User: My target is a DUF6934 family protein from Runella sp., possibly just one domain of it, and my binder is a 94-residue minibinder.

Target: MKQPYYDFQASTSQLSFTFDSIGPNGIIPKAVVYSPLYNMADIYNLAFGDMISDEDFDDEVISNNNDRDKVLATVIQTMLVFFETYPNKIVFLTGSTPSRTRLYQIIINREYYTVSEVFEIEGVKNSTREKIVQNKRYDAFLIKLKTIT

Starting binder: VDEDEFLIDDVELLDRWEEEGFNPQLLEEVFEVIMDFEDIIIEEAETGDFEEIINETIERLSKIKGITEKALELLREVFEKAVEKFKELLEEEQ

Predicted complex (target, then binder):
């Protein structure tokens, strides 16, 4: 049931992570970044994509090496490392487009029973939070460790 | 009214996309069009020519670089099922 994932390097703060996607298009460096969500000290935005430079990345494409599931599994592993350091924080996830947000939801739904053993996942709809219902549109997702309420 | 529920079975579509070996990089663009299709179906529920909406949606998808005719056939099947589901939902509102 577990997907394979890439080995990754973590920053000292455990807020940014890098790894190399390896596939038909060669080696493509990727980054995963957790950043404070504006004046909300308890909520961190999760973004990931292709590295453009040391300080910038392209989050328009999940996979360009035929490795979407492996890339997404890697992102999940970085989130476990993030929660080892920040167990009381909440991860905020949304796509740069509505269609990307829907793709994130498909992945969550596919792996729901596995990830929900570790994480509590809520959908955000019209500024309201609720437990994710499959097949319902959400604007964003909130993820936290299940043992913290 | 309804609107918050997807008309498309996304997990099934993704599974078939992968089974057929279609290019996964197209999926974001494909889902953008899918979401517009769902919105149009809902907006035009009382006046809509659903077959024409499907045809226009498929034409829009056909312009996506790298999309194949086989992928378009799958998407048409998906849209026809979505319209059937939507009509059933409308009947329940009587």
């Amino acid at each position: 049931m577990k997907q394979p994932y890439y080995d990754f390097q973590a920053s000292t703060s455990q807020l940014s992570f890098t790894f190399d996607s390896i596939g038909p298009n060669g080696i493509i460096p990727k980054a995963v970044v957790y950043s404070p969500l504006y004046n909300m000290a308890d909520i961190y935005n999760l973004a990931f994509g292709d590295m453009i430079s040391d300080e910038d990345f392209d989050d328009e494409v999940i996979s360009n090496n035929n490795d979407r599931d492996k890339v997404l599994a890697t992102v999940i592993q970085t989130m476990l490392v993030f929660f080892e350091t920040y167990p009381n924080k909440i991860v905020f996830l949304t796509g740069s487009t509505p269609s990307r947000t829907r793709l994130y939801q498909i992945i969550i739904n596919r792996e729901y029973y596995t990830v929900s053993e570790v994480f509590e996942i809520e959908g955000v709809k019209n500024s309201t939070r609720e437990k994710i219902v499959q097949n319902k549109r959400y604007d964003a997702f909130l993820i936290k460790l299940k043992t913290i309420t | 009214v309804d609107e918050d529920e997807f008309l498309i079975d996304d997990v099934e579509l993704l599974d078939r996309w992968e089974e057929e070996g279609f290019n996964p990089q197209l999926l974001e663009e494909v889902f953008e069009v899918i979401m517009d299709f769902e919105d149009i179906i809902i907006e035009e529920a009382e006046t809509g020519d659903f077959e024409e909406i499907i045809n226009e949606t498929i034409e829009r998808l056909s312009k996506i670089k790298g999309i194949t005719e086989k992928a378009l056939e799958l998407l048409r099947e998906v849209f026809e099922k979505a319209v059937e589901k939507f009509k059933e939902l409308l009947e329940e509102e009587q």

What is the site like?

Expert: It is rich in positive charge. A helical stretch of the target presents Pro98, Ser99, Arg100, Arg102, Leu103, Ile106 and Arg110, with Arg68, Lys125 and the Asn135 to Arg137 loop also taking part. The acidic binder meets it with an N-terminal loop and its first two helices. Every structure and binding verdict here comes from computation, not experiment.

User: What happens with Ile8Asp and Glu38Tyr in the binder?

Expert: Loop residue Ile8 only grazes the target's Arg102, while Glu38, in helix 2, forms salt bridges with Arg102 and Arg137. The variant is expected to be a much weaker binder and has no reliable pose. Losing the glutamate's charge is a plausible cause, though Asp8 may contribute.

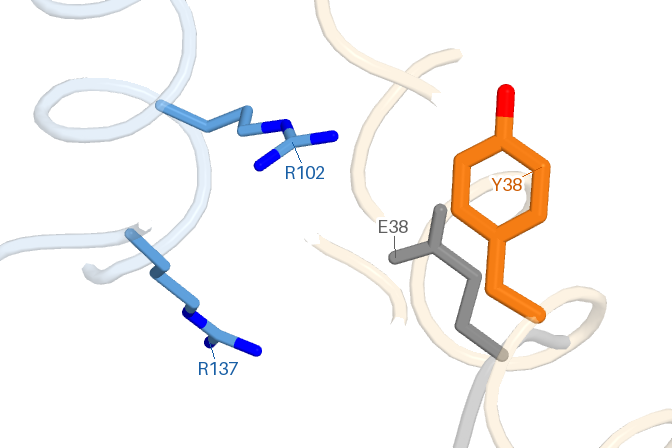
Glu38Tyr beside target Arg102 and Arg137, with the old side chain gray, the new one orange and target residues blue. Throughout, dashed lines are the polar contacts of just the one model drawn; some don't hold up in repeat predictions, and the text doesn't count them.

User: What about Phe6Ile?

Expert: In the binder's loop, Phe6 rests against the target's Arg102, Gln105, Asn135, Lys136 and Arg137, and its backbone hydrogen-bonds to that of Asn135. The modelled interface improves, making this the current lead. Ile6 keeps all of that except Gln105, and the binder's Asp10 now packs against Arg102, although its Gln25 loses a hydrogen bond to target Ser63. The smaller, branched side chain may let its neighbours settle closer.

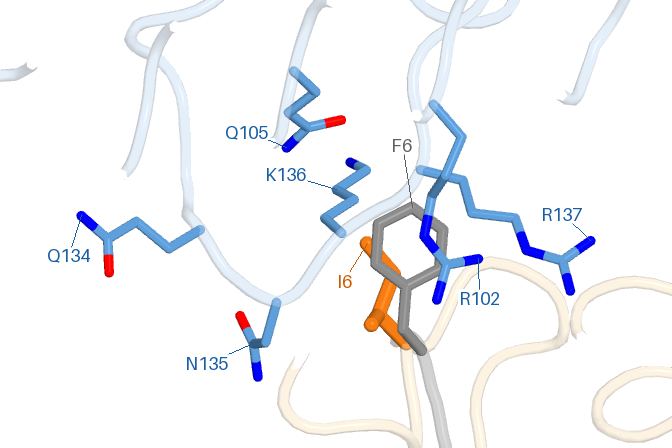
Phe6Ile with target Arg102, Gln105 and Gln134 to Arg137.

User: And Glu5Pro with Asp39His?

Expert: The loop's Glu5 hydrogen-bonds to target Asn135, and Asp39 in helix 2 pairs with Arg137. This variant comes out behind in the prediction. Neither new residue holds a steady contact, and the binder's Asp4 loses its backbone hydrogen bond to Arg137. Proline may distort the loop, and histidine lacks the negative charge, but their effects can't be separated.

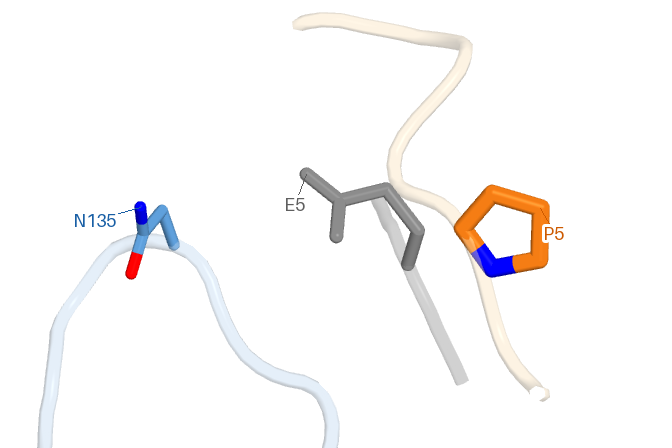
Glu5Pro next to target Asn135.

User: How do Glu28Ser and Glu38Arg fare?

Expert: Glu28, in helix 2, hydrogen-bonds to the target's Thr97 and Ser99 and forms a salt bridge with Arg100, while Glu38 pairs with Arg102 and Arg137. The mutations are predicted to be very harmful together, leaving no dependable pose. Arg38 would probably repel the target's arginines, and serine may be too short to replace Glu28.

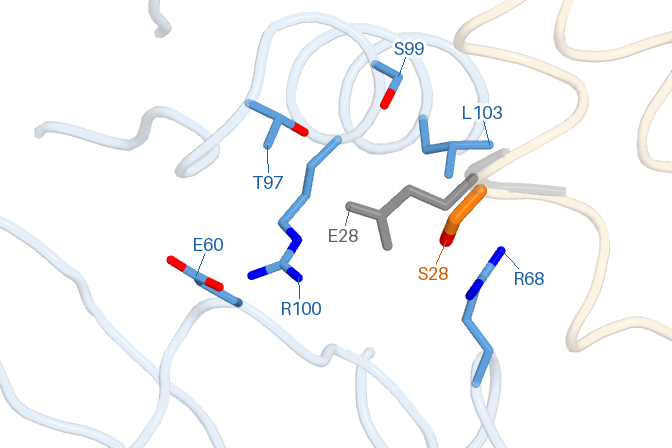
Glu28Ser overlaid on the earlier design's pose, near target Thr97, Ser99 and Arg100.

User: What does Asp10Trp do?

Expert: Asp10, in helix 1, lies against the target's Arg102 and Ile106 and makes a salt bridge with the arginine. The modelled interface deteriorates sharply, and the binder finds no convincing placement. Tryptophan removes the charge and adds a large ring, so lost attraction, crowding or both could be responsible.

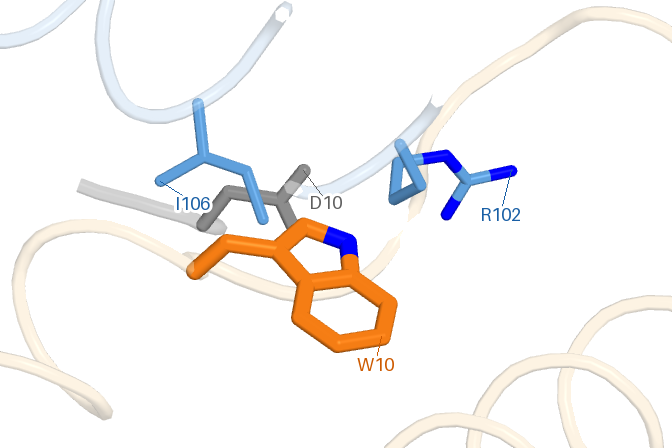
Asp10Trp beside target Arg102 and Ile106.

User: And Val11Ala, next door?

Expert: Val11 leans on the target's Asn109 and Arg110. The mutation is predicted to be harmless, with no gain, so the Phe6Ile design remains the current lead. Ala11 makes no lasting contact, which suggests that valine's packing contributes little.

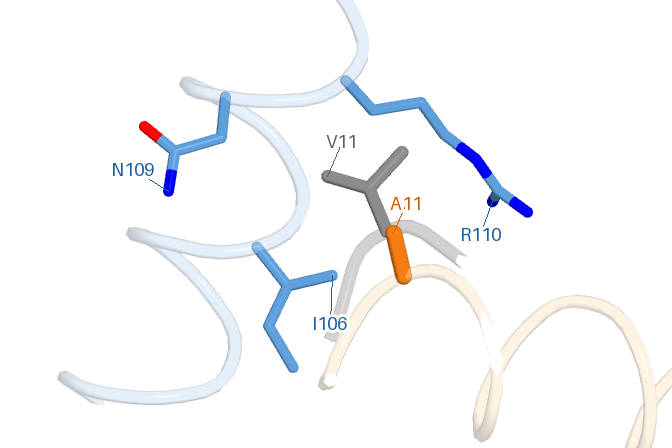
Val11Ala near target Ile106, Asn109 and Arg110.

User: What about Glu18Met with Met35Ile?

Expert: Glu18, in helix 1, only brushes target Arg110 in the current lead. Met35, in helix 2, lies across Pro98, Ser99, Arg102 and Arg137, with a backbone hydrogen bond to the last. The variant comes out level in the prediction. Met18 skims Ile62 and Arg68, Ile35 keeps only Pro98 and Ser99, and the binder's Pro24 and Leu27 now reach Ile62. Gains and losses may cancel.

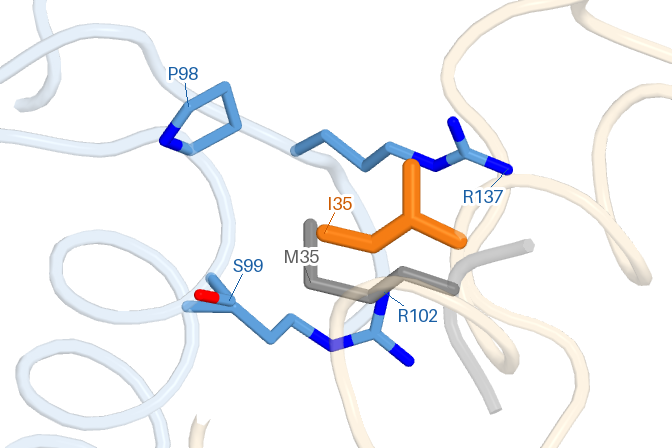
Met35Ile with target Pro98, Ser99, Arg102 and Arg137.

User: Does Gln25Tyr change anything?

Expert: Gln25, in helix 2, makes only glancing contact with target Asn64. The modelled interface is about as good as before. Tyr25 packs along Ile62, Ser63 and Asn64 and hydrogen-bonds to their backbone, so the contacts don't explain the lack of gain. The mutation isn't kept.

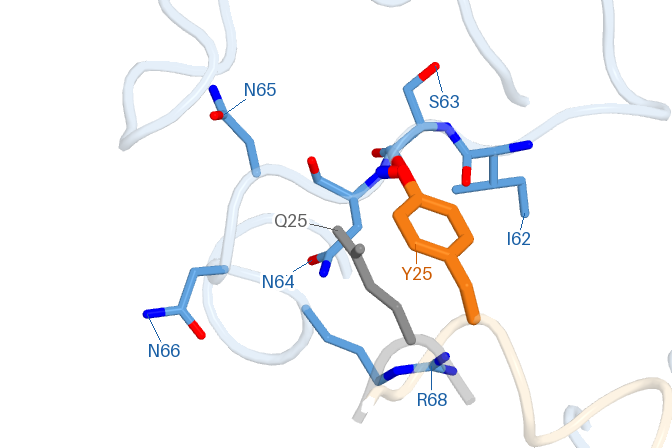
Gln25Tyr beside target Ile62 to Asn66 and Arg68.

User: How about Glu5Ala with Glu18Asp?

Expert: Glu5 has its hydrogen bond to target Asn135, and Glu18 its faint contact with Arg110. This variant is expected to be a stronger binder and becomes the current lead, keeping Ile6. Ala5 just grazes Asn135 and Arg137, while Asp18 forms a salt bridge with Arg68. The shorter acid may place its charge better, though either mutation could account for the gain.

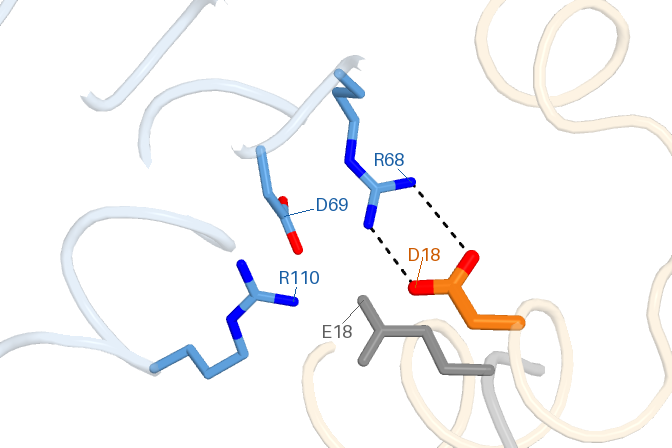
Glu18Asp near target Arg68, Asp69 and Arg110.

User: What happens with Asp10Tyr and Asp39Ser?

Expert: These binder aspartates form salt bridges with the target's Arg102 and Arg137, respectively. The variant comes out far behind in the prediction. Tyr10 still packs against Arg102 and Ile106, and Ser39 hydrogen-bonds to Arg137, but the charge pairing is gone. The binder's Leu14 also slips off Ile106, and its Phe31 off Arg102. Neutral contacts seem poor substitutes here, and the ring may crowd the interface.

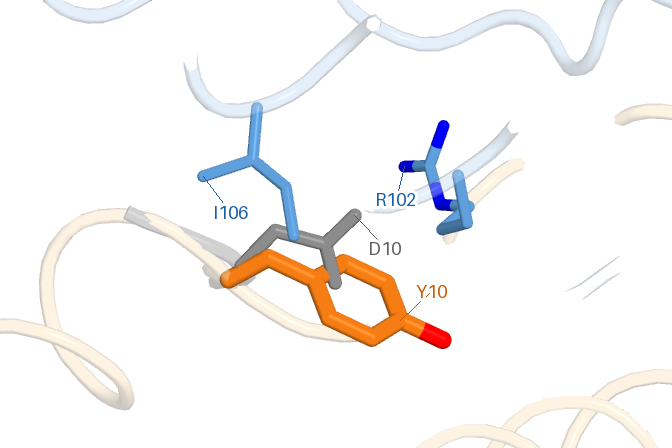
Asp10Tyr with target Arg102 and Ile106.

User: And Glu28Gln?

Expert: Glu28 hydrogen-bonds to the target's Thr97 and Ser99 and pairs with Arg100. The mutation is predicted to be harmless, and the current lead stays. Gln28 keeps the hydrogen bonds but loses Arg100, suggesting that this particular salt bridge is dispensable.

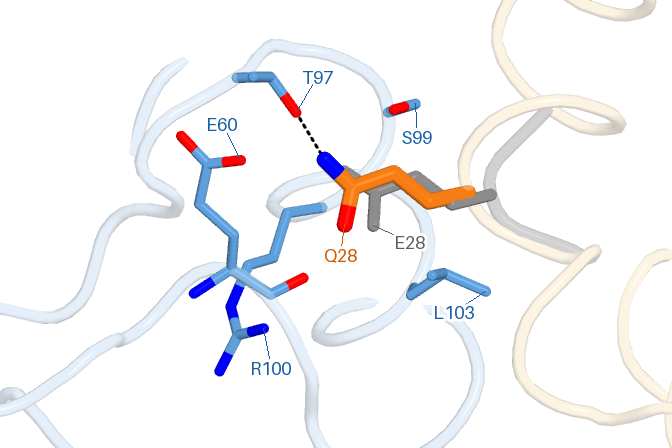
Glu28Gln near target Thr97, Ser99 and Arg100.

User: What does Met35His do?

Expert: Met35 spans the target's Pro98, Ser99, Arg102 and Arg137. The modelled interface deteriorates. His35 stays against the arginines and keeps the backbone hydrogen bond to Arg137, but leaves Pro98 and Ser99. Since Ile35 retains those in a variant with no net loss, nonpolar packing there may be what counts.

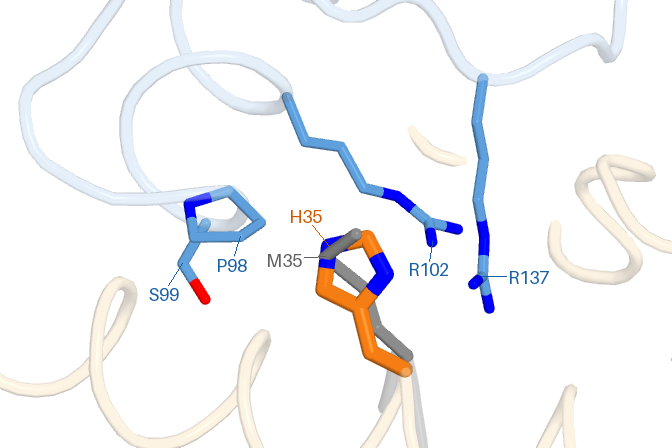
Met35His with target Pro98, Ser99, Arg102 and Arg137.

User: How does Phe31Val fare?

Expert: Phe31, in helix 2, sits against the target's Arg102, Leu103 and Ile106. The variant is expected to bind about as well as the current lead and isn't adopted. Val31 trades Leu103 for Ser99, while the binder's Leu14 moves from Arg68 to Ile107 and Arg110. The interface appears able to repack around a smaller hydrophobic residue.

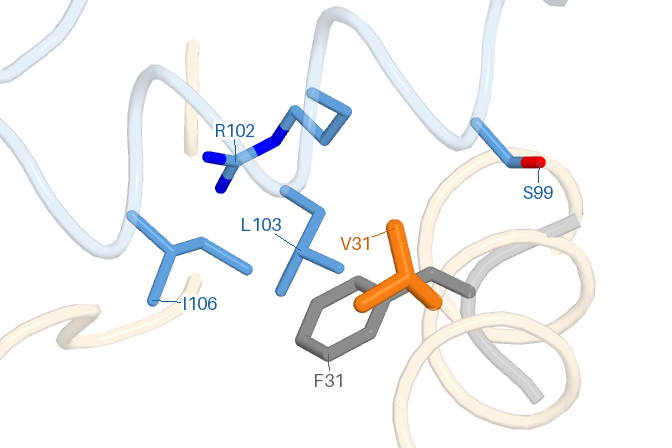
Phe31Val among target Ser99, Arg102, Leu103 and Ile106.

User: What about Ala5Glu with Ile6Leu?

Expert: Ala5 hardly meets the target, whereas Ile6 packs against Arg102 and Asn135 to Arg137. The pair is predicted to be harmful. Glu5 regains its hydrogen bond to Asn135, and Leu6 keeps the loop contacts, but neither Leu6 nor the binder's Asp10 packs against Arg102. Isoleucine's shape may suit this spot better, although undoing Glu5Ala could also matter.

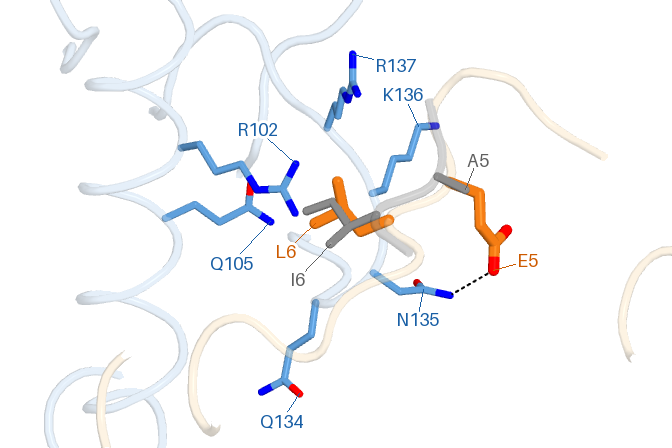
Ile6Leu and Ala5Glu near target Arg102, Gln105 and Gln134 to Arg137.

User: And Phe31Trp with Glu38Gln?

Expert: Phe31 covers the target's Arg102, Leu103 and Ile106, and Glu38 bridges Arg102 and Arg137. The variant is expected to be a far weaker binder, with no trustworthy pose. Tryptophan may be too bulky, and glutamine lacks the charge. Every variant so far without Glu38 loses its pose, but each also carries another mutation.

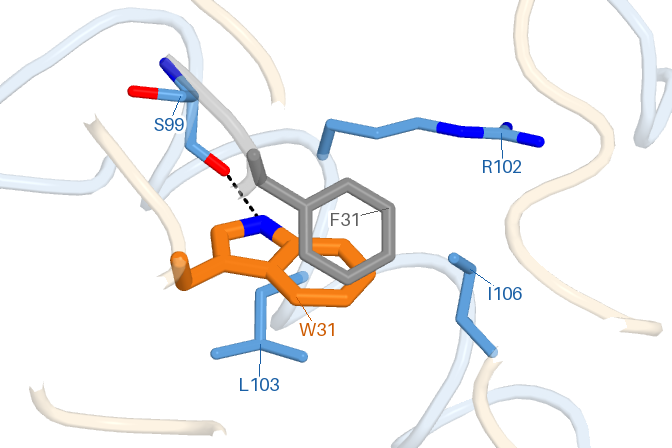
Phe31Trp with target Ser99, Arg102, Leu103 and Ile106.

User: How do Ile6Glu and Val11Phe do?

Expert: Ile6 nestles between the target's Arg102 and the Asn135 loop, and Val11 touches Asn109 and Arg110. The modelled interface deteriorates severely, and no clear pose emerges. Despite the positive charges nearby, position 6 probably needs nonpolar packing against the stems of those side chains. Phe11 could also clash.

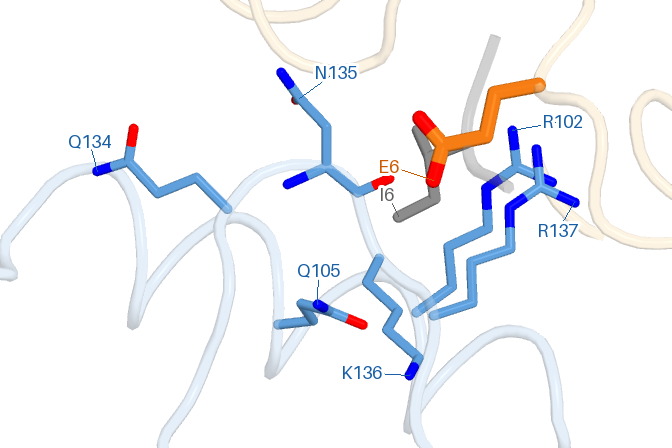
Ile6Glu near target Arg102, Gln105 and Gln134 to Arg137.

User: What about Met35Glu?

Expert: Met35 touches the target's Pro98 and Ser99 as well as Arg102 and Arg137. The variant comes out behind in the prediction. Glu35 lies against the arginines without forming a salt bridge, and loses Pro98, Ser99 and the backbone hydrogen bond. As with histidine, a polar side chain seems ill suited to the surface by the proline.

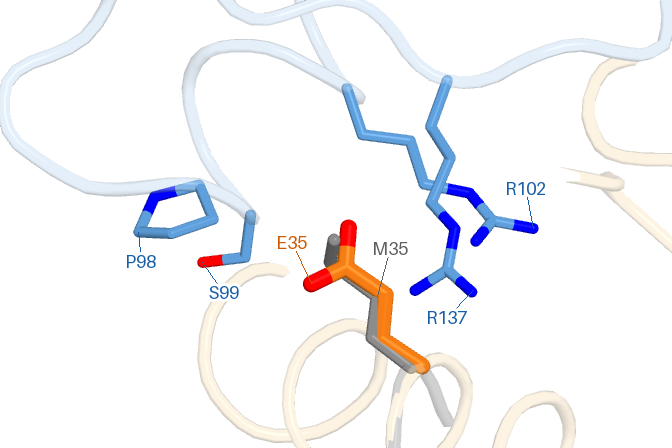
Met35Glu beside target Pro98, Ser99, Arg102 and Arg137.

User: And Glu28Phe?

Expert: Glu28 engages the target's Thr97, Ser99 and Arg100. This mutation is predicted to be harmful. Phe28 packs against Val61, Ile62, Arg100 and Leu103 and keeps the backbone hydrogen bond involving Ser99, but loses the salt bridge and the hydrogen bond to Thr97. Because glutamine does without the salt bridge, the Thr97 bond or the ring's bulk is the likelier explanation.

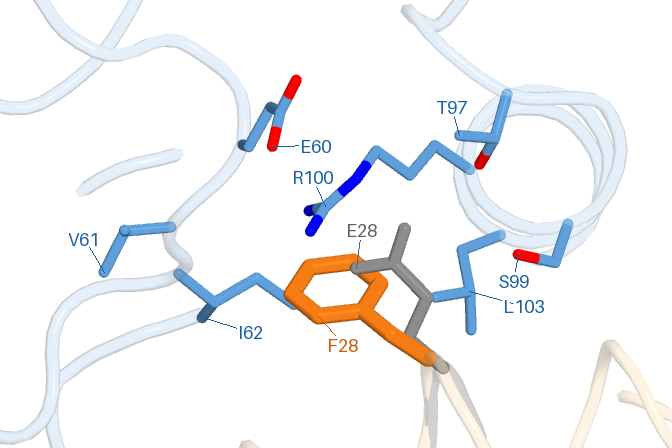
Glu28Phe near target Val61, Ile62, Thr97, Arg100 and Leu103.

User: Which design is best overall?

Expert: The one carrying Glu5Ala, Phe6Ile and Glu18Asp. It is expected to be a much stronger binder than the starting design, and its interface is modelled with confidence.

Final binder: VDEDAILIDDVELLDRWDEEGFNPQLLEEVFEVIMDFEDIIIEEAETGDFEEIINETIERLSKIKGITEKALELLREVFEKAVEKFKELLEEEQ

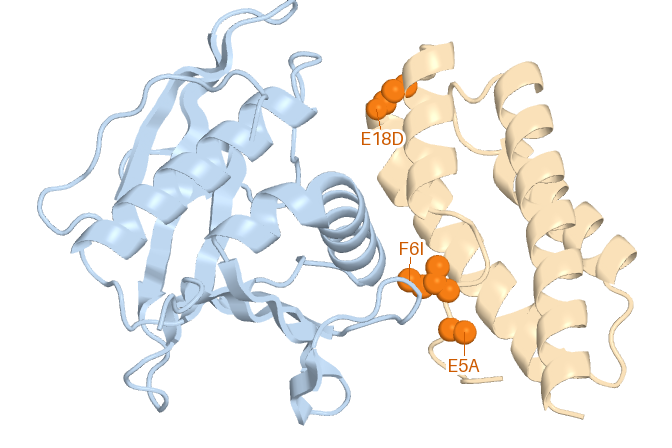
The final complex, with the target pale blue, the binder pale orange and side chains that differ from the start as orange spheres.

User: So what does this target want from a binder?

Expert: The predictions favor acidic residues around the target's Arg102 and Arg137, supplied by the binder's Asp10, Glu38 and Asp39, although only position 10 is tested alone. The best design also pairs Asp18 with target Arg68 and Asp4 with Lys125, and has alanine at 5.

Among these charges, they favor hydrophobic side chains of the right shape: isoleucine at binder position 6 against the Asn135 loop, phenylalanine or valine at 31 over Ile106, and methionine or perhaps isoleucine at 35 against Pro98. Position 28 suits glutamate or glutamine, which can hydrogen-bond to Thr97. Alanine at 11 and tyrosine at 25 make little difference.

They argue against large rings at 10, phenylalanine at 28, polar residues at 35 and, less certainly, losing the acid at 38 or 39, proline at 5, charge at 6 or tryptophan at 31. Even on this positive surface, an added acid is no sure substitute for nonpolar packing.